# Design review: a nanobody against a RelE/RelB antitoxin

The target was the antitoxin of a RelE/RelB toxin-antitoxin system from Thermoactinomycetaceae.

Target sequence: MLMQPALSTDVRKNWSEFFDMVVRGKPQAVQRNRDLAMFIALPHMREILKRYRFTLEIIQEDDGSFTGELQEVDLMWNTDSIDQLKKILAQDLMEYARNYMEEFNLHFHSPNRRDHFPYVLHVLIHDNLVDIVKLIDGDLERT

Starting nanobody, numbered sequentially rather than by an antibody scheme: QVQLQESGGGLVQPGGSLRLSCAASGTTISESSMGWYRQAPGKERELVASIYPRMGPAYAESVEGRFTISRDNVKNTLYLQMNSLKPEDTAMYYCRDMTSDSWGQGTQVTVSS

Predicted starting complex, target first:
């Protein structure tokens, strides 16, 4: 590993100093035996995750209803009411993200779910539904 | 109050199939995150399949390709179709409404020759 890790025993002895170096300095790697982990301050994580946004595609169906899809997580809904579409999808995202992390082993090791992880993590570092709605880009597409 | 009742368990030979059902009341399963969990003796309970509002299902690696989770929104019932059953699938199977954190009582599946 090109990044030089700190030893876990040294981190344990100097926890407050280590935490301050992470928060006010830079990301740090920590090694315990063969295991490696990284500590990253939340602002740096936000910088990494900022590109993981949701693209809303909306198609009007032949019967006049609307189908909306968040392409990055394969989340879709058909509705007659476009106004609530982003809010409902954002609510679904928040619940999915919570369940993804609660059952991380199942989701991360599933081939069709592994790529969702950075999007899930990006959702989870926000505080509320309004913030999640802001992660959804897109307007009604004309057919 | 959410109530979940599993059924469809039983004894089956390796390679056989079973279909589990979970009848729900006090919740609308189409608007809930639903899961099938299993617990073998001496092991921790594990999620094997989940289904979310407006999203396709997810499966544990150990059951992918063999199990199919689905639901009937009219009957408000969750299903688990289990094909190509193996002895390691032997467990008590539980239905969970993951949104409300409600559990059924479980149905036993035993795969033995």

All structures and outcomes below were predicted by computation, and none was tested by experiment.

## 1. Binder Tyr52

Tryptophan in place of Tyr52, against the starting design: a large advantage to the starting design in predicted binding. The CDR2 tyrosine had rested against target Tyr96 and Asn99 and hydrogen-bonded to His107. The variant could not be placed reliably, so poor accommodation of the larger ring in these surroundings was only a guess.

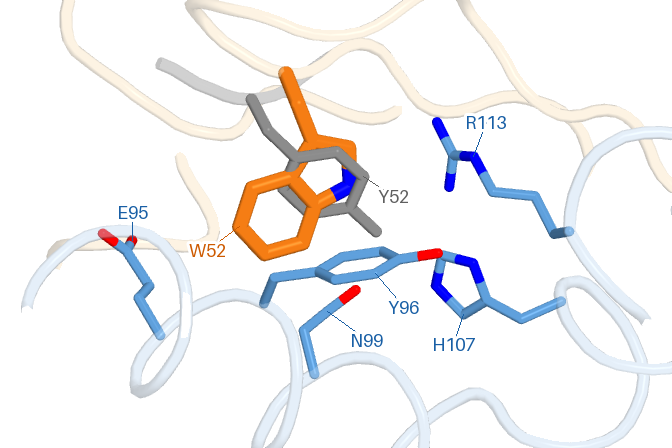
Tryptophan in place of Tyr52 near target Tyr96, Asn99 and His107, with the old side chain gray, the new orange and target residues blue. These views use one predicted model apiece and draw its polar contacts as dashes; the text goes by what most predictions agree on, which may be fewer bonds.

## 2. Binder Ser33, Gly56 and Pro57

Arginine in place of Ser33, asparagine in place of Gly56 and glutamate in place of Pro57 seemed to hurt predicted binding. Arg33 formed a salt bridge with target Asp92, but Glu57 lacked the proline's backbone hydrogen bond to target Arg113, and binder Arg54 lost its backbone pairing with target Met76. No substitution could be blamed alone.

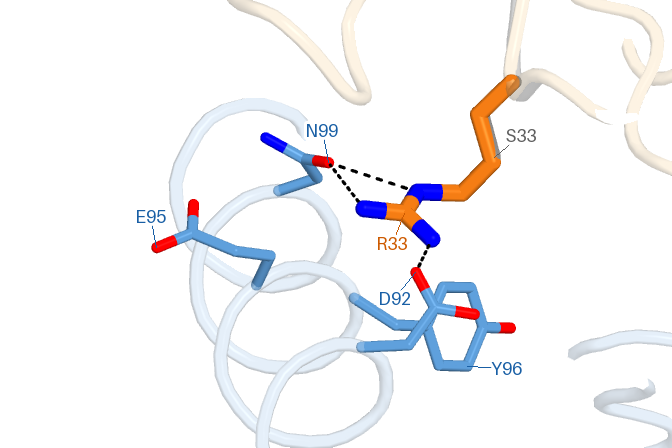
Arginine in place of Ser33 near target Asp92, Glu95 and Asn99, with the old binder overlaid on the new pose.

## 3. Binder Ser33

Owing to aspartate in place of Ser33, the modelled complex weakened greatly. The CDR1 serine had hydrogen-bonded to target Glu95 and Asn99. No dependable pose emerged, but the short carboxylate may have disrupted those bonds without reaching other partners.

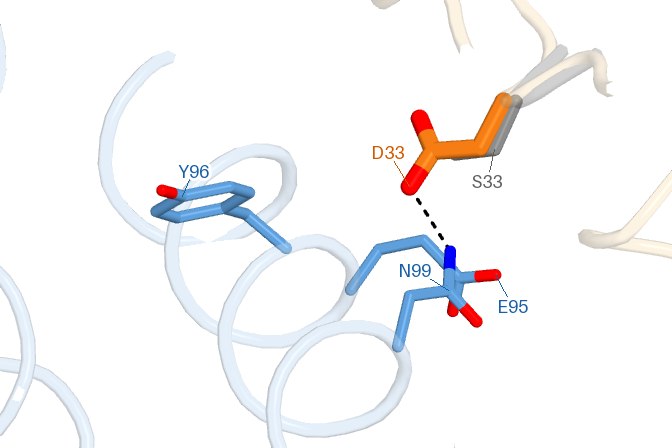
Aspartate in place of Ser33 near target Glu95, Tyr96 and Asn99.

## 4. Binder Thr99

Isoleucine in place of Thr99 yielded a binder predicted to grip far less firmly than the incumbent, still the starting design. This CDR3 position stayed against target Glu95 but lost its hydrogen bond there, and binder Met98 left target Asn99. The carboxylate probably needed a hydroxyl partner, which a hydrocarbon could not supply.

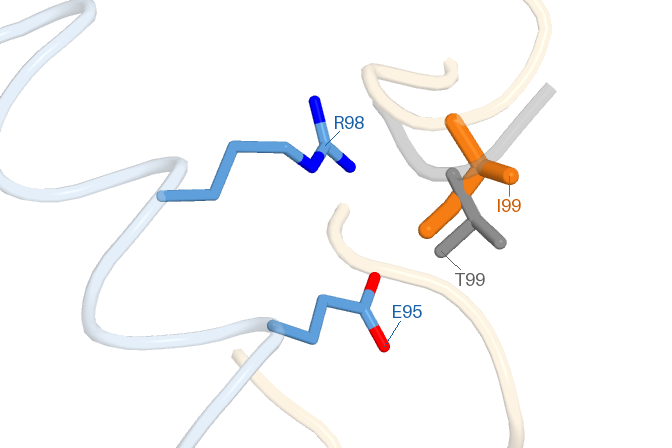
Isoleucine in place of Thr99 beside target Glu95 and Arg98.

## 5. Binder Ser50

In predicted binding, glycine in place of Ser50 was neither a gain nor a loss, and the incumbent stayed. The serine had only grazed target Leu106 and His107, and glycine made no lasting contact, so there was apparently little to lose.

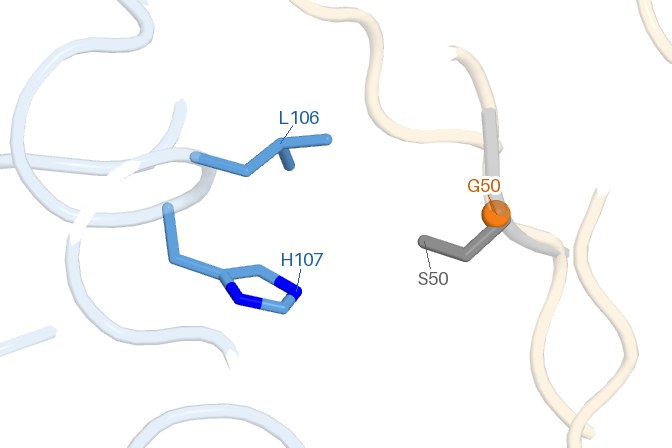
Glycine in place of Ser50 near target Leu106 and His107.

## 6. Binder Ser33

Glycine in place of Ser33, against the incumbent: a large predicted advantage to the incumbent. The variant had no trustworthy pose. Removing the side chain presumably forfeited the hydrogen bonds to target Glu95 and Asn99, and may have loosened CDR1.

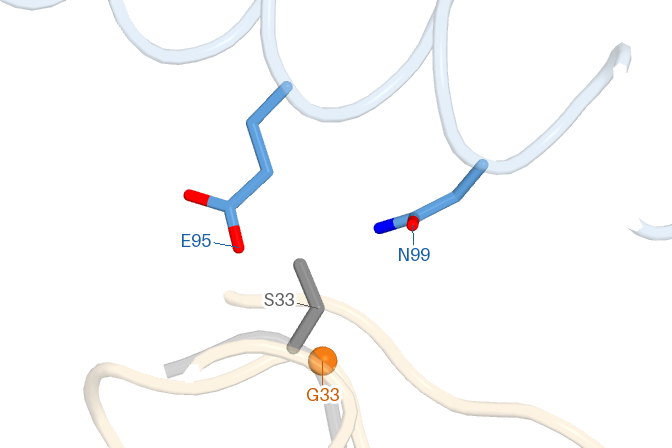
Glycine in place of Ser33 near target Glu95 and Asn99.

## 7. Binder Met55

Threonine in place of Met55 appeared to harm modelled binding. The CDR2 methionine had lain against target Val73, Leu75, Tyr96 and Arg113. Threonine hydrogen-bonded to Arg113 and the target backbone at Val73 and Asp74, but no longer reached Tyr96. The new polar bonds apparently did not repay the packing of a longer, nonpolar chain.

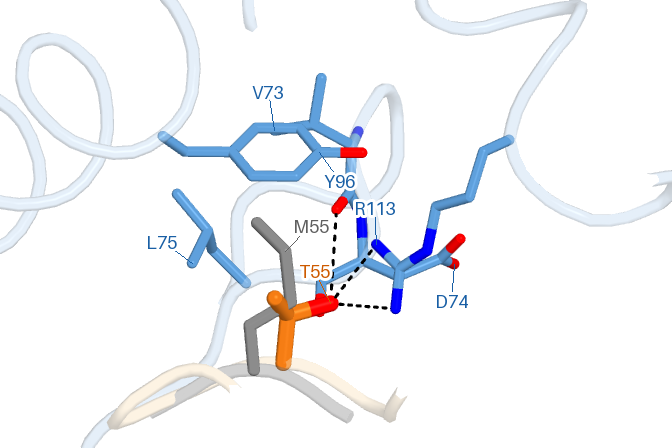
Threonine in place of Met55 among target Val73, Asp74, Leu75, Tyr96 and Arg113.

## 8. Binder Ser33, Tyr52 and Arg54

With glutamate in place of Ser33, tryptophan in place of Tyr52 and tyrosine in place of Arg54, the predicted complex strengthened, and this variant became the incumbent.

Glu33 hydrogen-bonded to target Asn99 and His107 and formed a salt bridge with Arg113, which also gained a bond from binder Ser50. Trp52 covered target Leu75, Glu95 and Tyr96. Tyr54 leaned on target Met76, giving up the arginine's salt bridge with target Asp92.

Tryptophan alone had fared very badly, so its effect depended on its companions. Perhaps Glu33 took over the polar partners that Tyr52 had served, though no substitution could be credited separately.

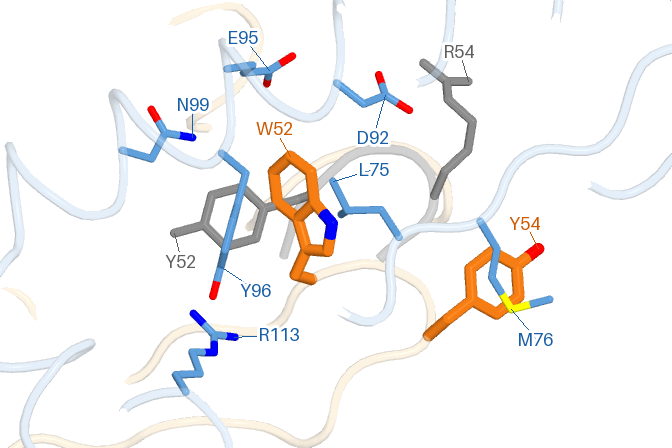
Tryptophan in place of Tyr52 and tyrosine in place of Arg54 near target Leu75, Met76, Asp92 and Tyr96.

## 9. Binder Gly56

Valine in place of Gly56 gave a binder expected to hold less firmly than the incumbent. A backbone hydrogen bond to target Asn112 gave way to simple packing, and contacts gained elsewhere did not compensate. Glycine may have allowed a loop shape that branched valine resisted.

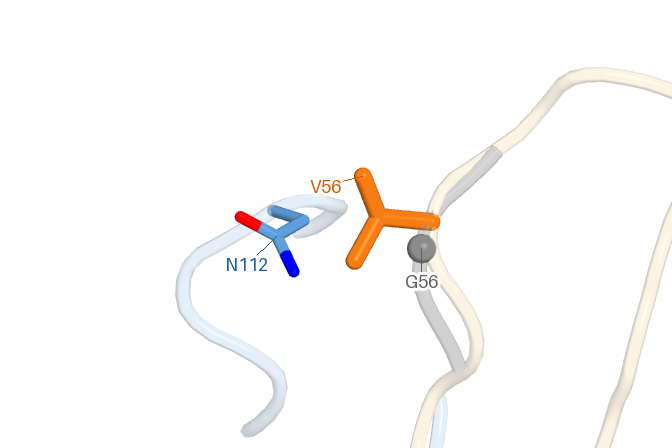
Valine in place of Gly56 beside target Asn112.

## 10. Binder Ser32

For computed binding, arginine in place of Ser32 was an improvement, and it was carried forward. Neither residue touched the target consistently, but binder Trp52 gained contact with target Asp92, and binder Arg96 regained a salt bridge with target Glu103. The benefit may have been indirect, through loop positioning or attraction to an acidic surface.

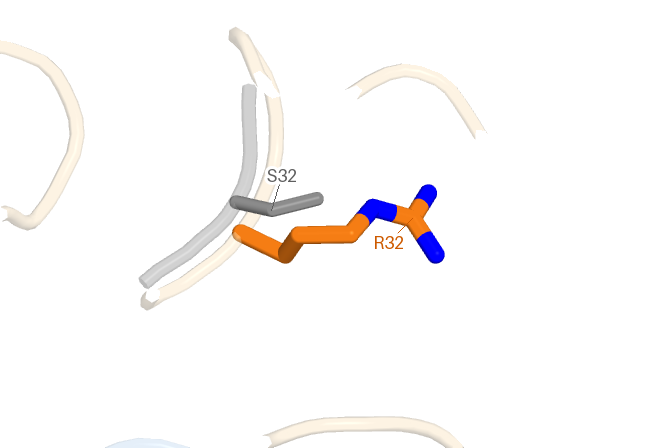
Arginine in place of Ser32, with no target residue close enough to draw.

## 11. Binder Pro57

Valine in place of Pro57, against the incumbent: the predicted advantage went to the incumbent. Valine kept the backbone bond to target Asn112, but binder Gly56 lost its own, and binder Arg96 and Thr99 lost their bonds to target Glu103 and Glu95, respectively. Proline's rigidity may have helped to align the wider interface.

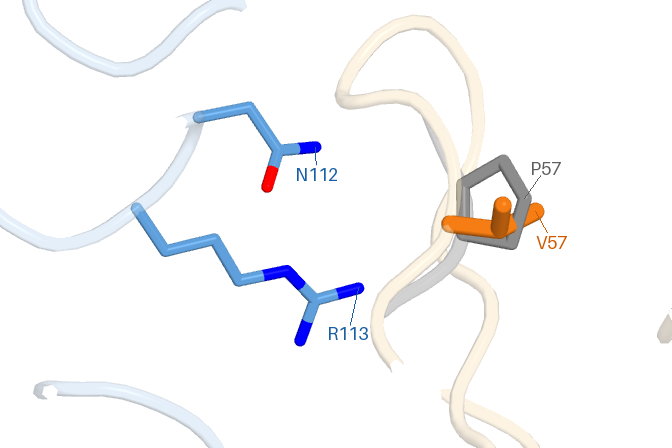
Valine in place of Pro57 near target Asn112 and Arg113.

## 12. Binder Glu31, Trp52 and Tyr54

Serine in place of Glu31, tyrosine in place of Trp52 and arginine in place of Tyr54 seemed to impair predicted binding. Ser31 still met target Trp77, and Arg54 formed a salt bridge with target Glu69. However, Tyr52 missed target Asp92 and Glu95, and binder Arg96 and Thr99 again lost bonds. The cost could not be assigned to one substitution.

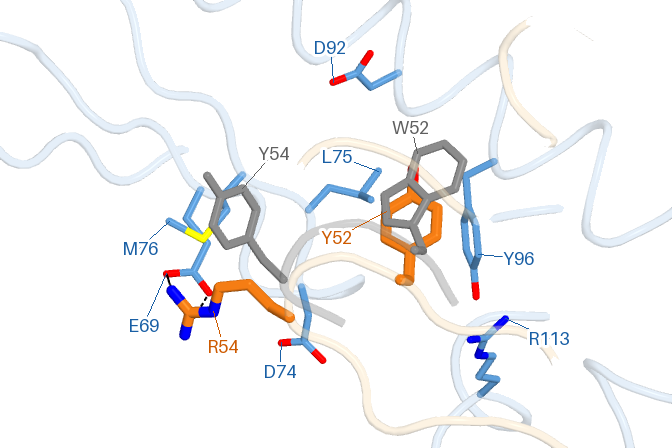
Tyrosine in place of Trp52 and arginine in place of Tyr54 near target Glu69, Leu75, Met76 and Tyr96.

## 13. Binder Trp52

With methionine in place of Trp52, the modelled complex held about as well as before, and tryptophan was retained. Methionine kept contact with target Tyr96 but not Leu75, Asp92 or Glu95, suggesting that nonpolar packing on Tyr96 mattered more than the ring's breadth.

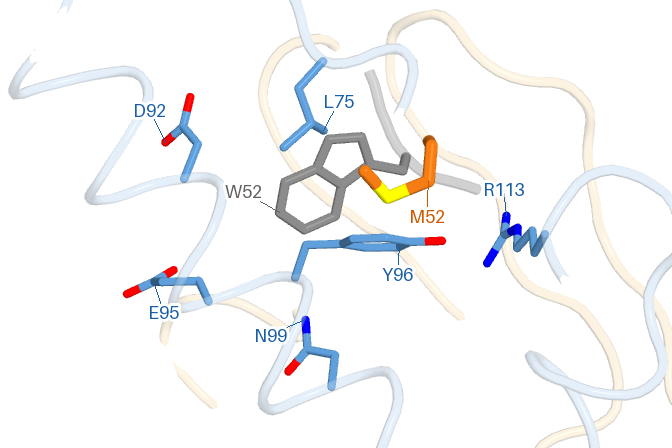
Methionine in place of Trp52 near target Leu75, Asp92, Glu95 and Tyr96.

## 14. Binder Thr99

Serine in place of Thr99 produced a binder predicted to grip about as firmly as the incumbent, which stayed. Serine lost the packing against target Glu95 but kept the hydrogen bond. Set beside the isoleucine variant, this pointed to the hydroxyl as the useful feature.

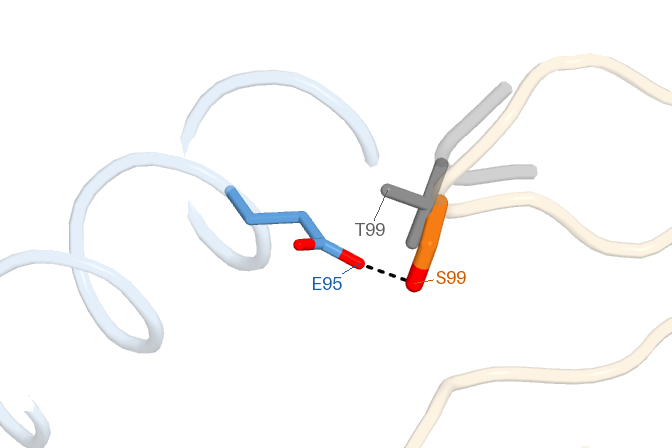
Serine in place of Thr99 beside target Glu95.

## 15. Binder Ile51

In modelled binding, leucine in place of Ile51 was neither better nor worse, and it was not adopted. Both residues merely brushed target Arg113, so exchanging these similar side chains probably changed little at the interface.

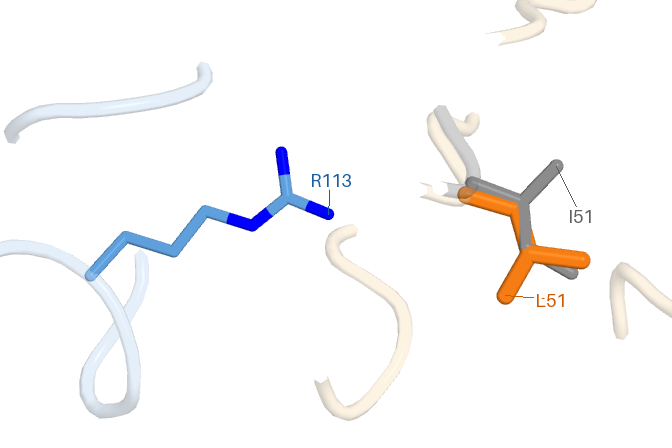
Leucine in place of Ile51 near target Arg113.

## 16. Binder Ser50, Met55 and Thr99

Glutamine in place of Ser50, arginine in place of Met55 and asparagine in place of Thr99, against the incumbent: a large predicted advantage to the incumbent. Ser50 and Thr99 had bonded to target Arg113 and Glu95, respectively, while Met55 had nestled among target Asp74, Tyr96, Arg113 and His116. Arg55 might have repelled Arg113, but without a reliable pose the cause remained open.

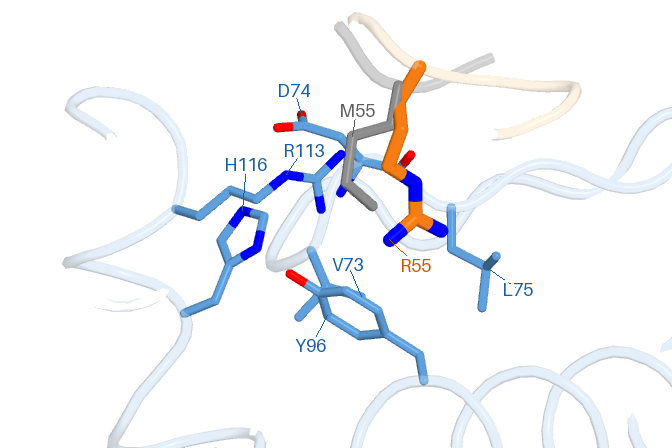
Arginine in place of Met55 near target Asp74, Tyr96, Arg113 and His116.

## 17. Binder Met34

Asparagine in place of Met34 seemed to help predicted binding, and the variant became the incumbent. Neither residue made lasting target contact, but binder Arg32 now lay against target Trp77 and Glu95 and formed a salt bridge with Asp92. A shift in CDR1 may have seated the arginine, outweighing bonds lost to target Asn112 and Glu103.

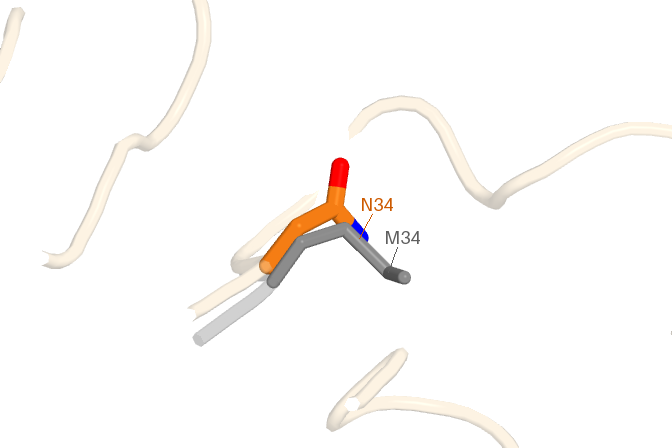
Asparagine in place of Met34, with no target residue near enough to show.

## 18. Binder Arg32, Ser50 and Trp52

Owing to tyrosine in place of Arg32, asparagine in place of Ser50 and phenylalanine in place of Trp52, the computed complex weakened sharply. Asn50 still bonded to target Arg113, but Tyr32 kept none of the arginine's contacts. Phe52 lay against target Tyr96, Asn99, His107 and Arg113, while binder Glu33 lost its bonds to the last two. The lost charge pairs plausibly contributed, though the substitutions were not tested separately.

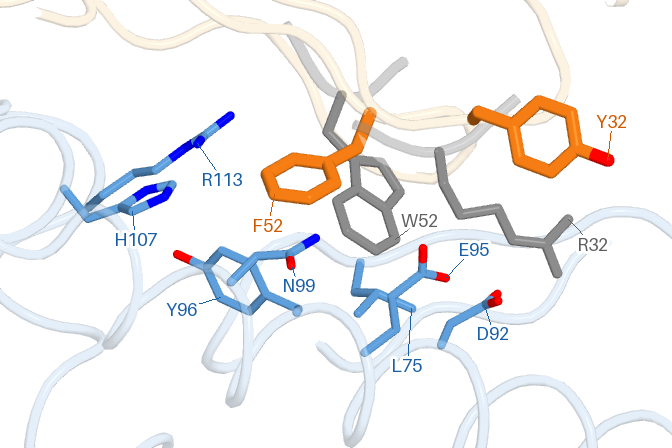
Phenylalanine in place of Trp52 and tyrosine in place of Arg32 near target Asp92, Tyr96, His107 and Arg113.

## The final design and the target's preferences

Variant 17 was the best overall, with a confidently modelled interface and far better predicted binding than the start. It carried Arg32, Glu33, Asn34, Trp52 and Tyr54.

Final sequence: QVQLQESGGGLVQPGGSLRLSCAASGTTISERENGWYRQAPGKERELVASIWPYMGPAYAESVEGRFTISRDNVKNTLYLQMNSLKPEDTAMYYCRDMTSDSWGQGTQVTVSS

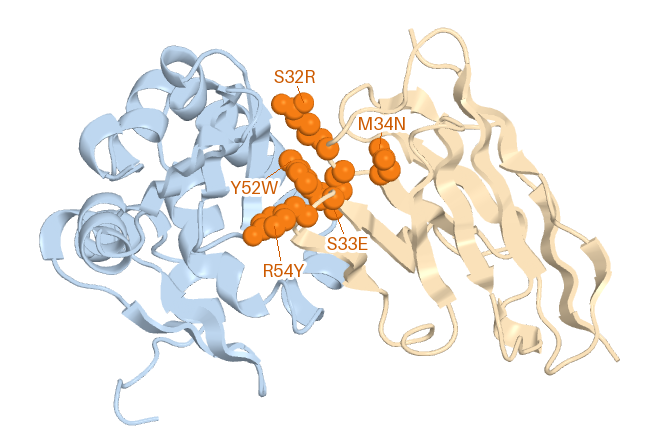
The final complex, with the target pale blue, the binder pale orange and side chains changed from the start as orange spheres.

The predictions favored complementary charges in CDR1: Arg32 facing target Asp92, apparently helped by Asn34, and Glu33 reaching target Asn99, His107 and Arg113. In CDR2 they favored nonpolar packing around target Tyr96, from Met55 and from tryptophan or methionine at 52, with Tyr54 against target Met76 and Gly56 and Pro57 preserved. CDR3 did best with a hydroxyl at 99 for target Glu95. Binder Tyr37, Leu47 and Arg96 met the helical stretch around target Glu102 and Leu106 but were never varied.

The predictions disfavored glycine or aspartate at binder position 33, threonine at 55, valine at 56 or 57, and isoleucine at 99. They also argued against introducing Trp52 alone, since it was favored only in designs that also carried Glu33 and Tyr54.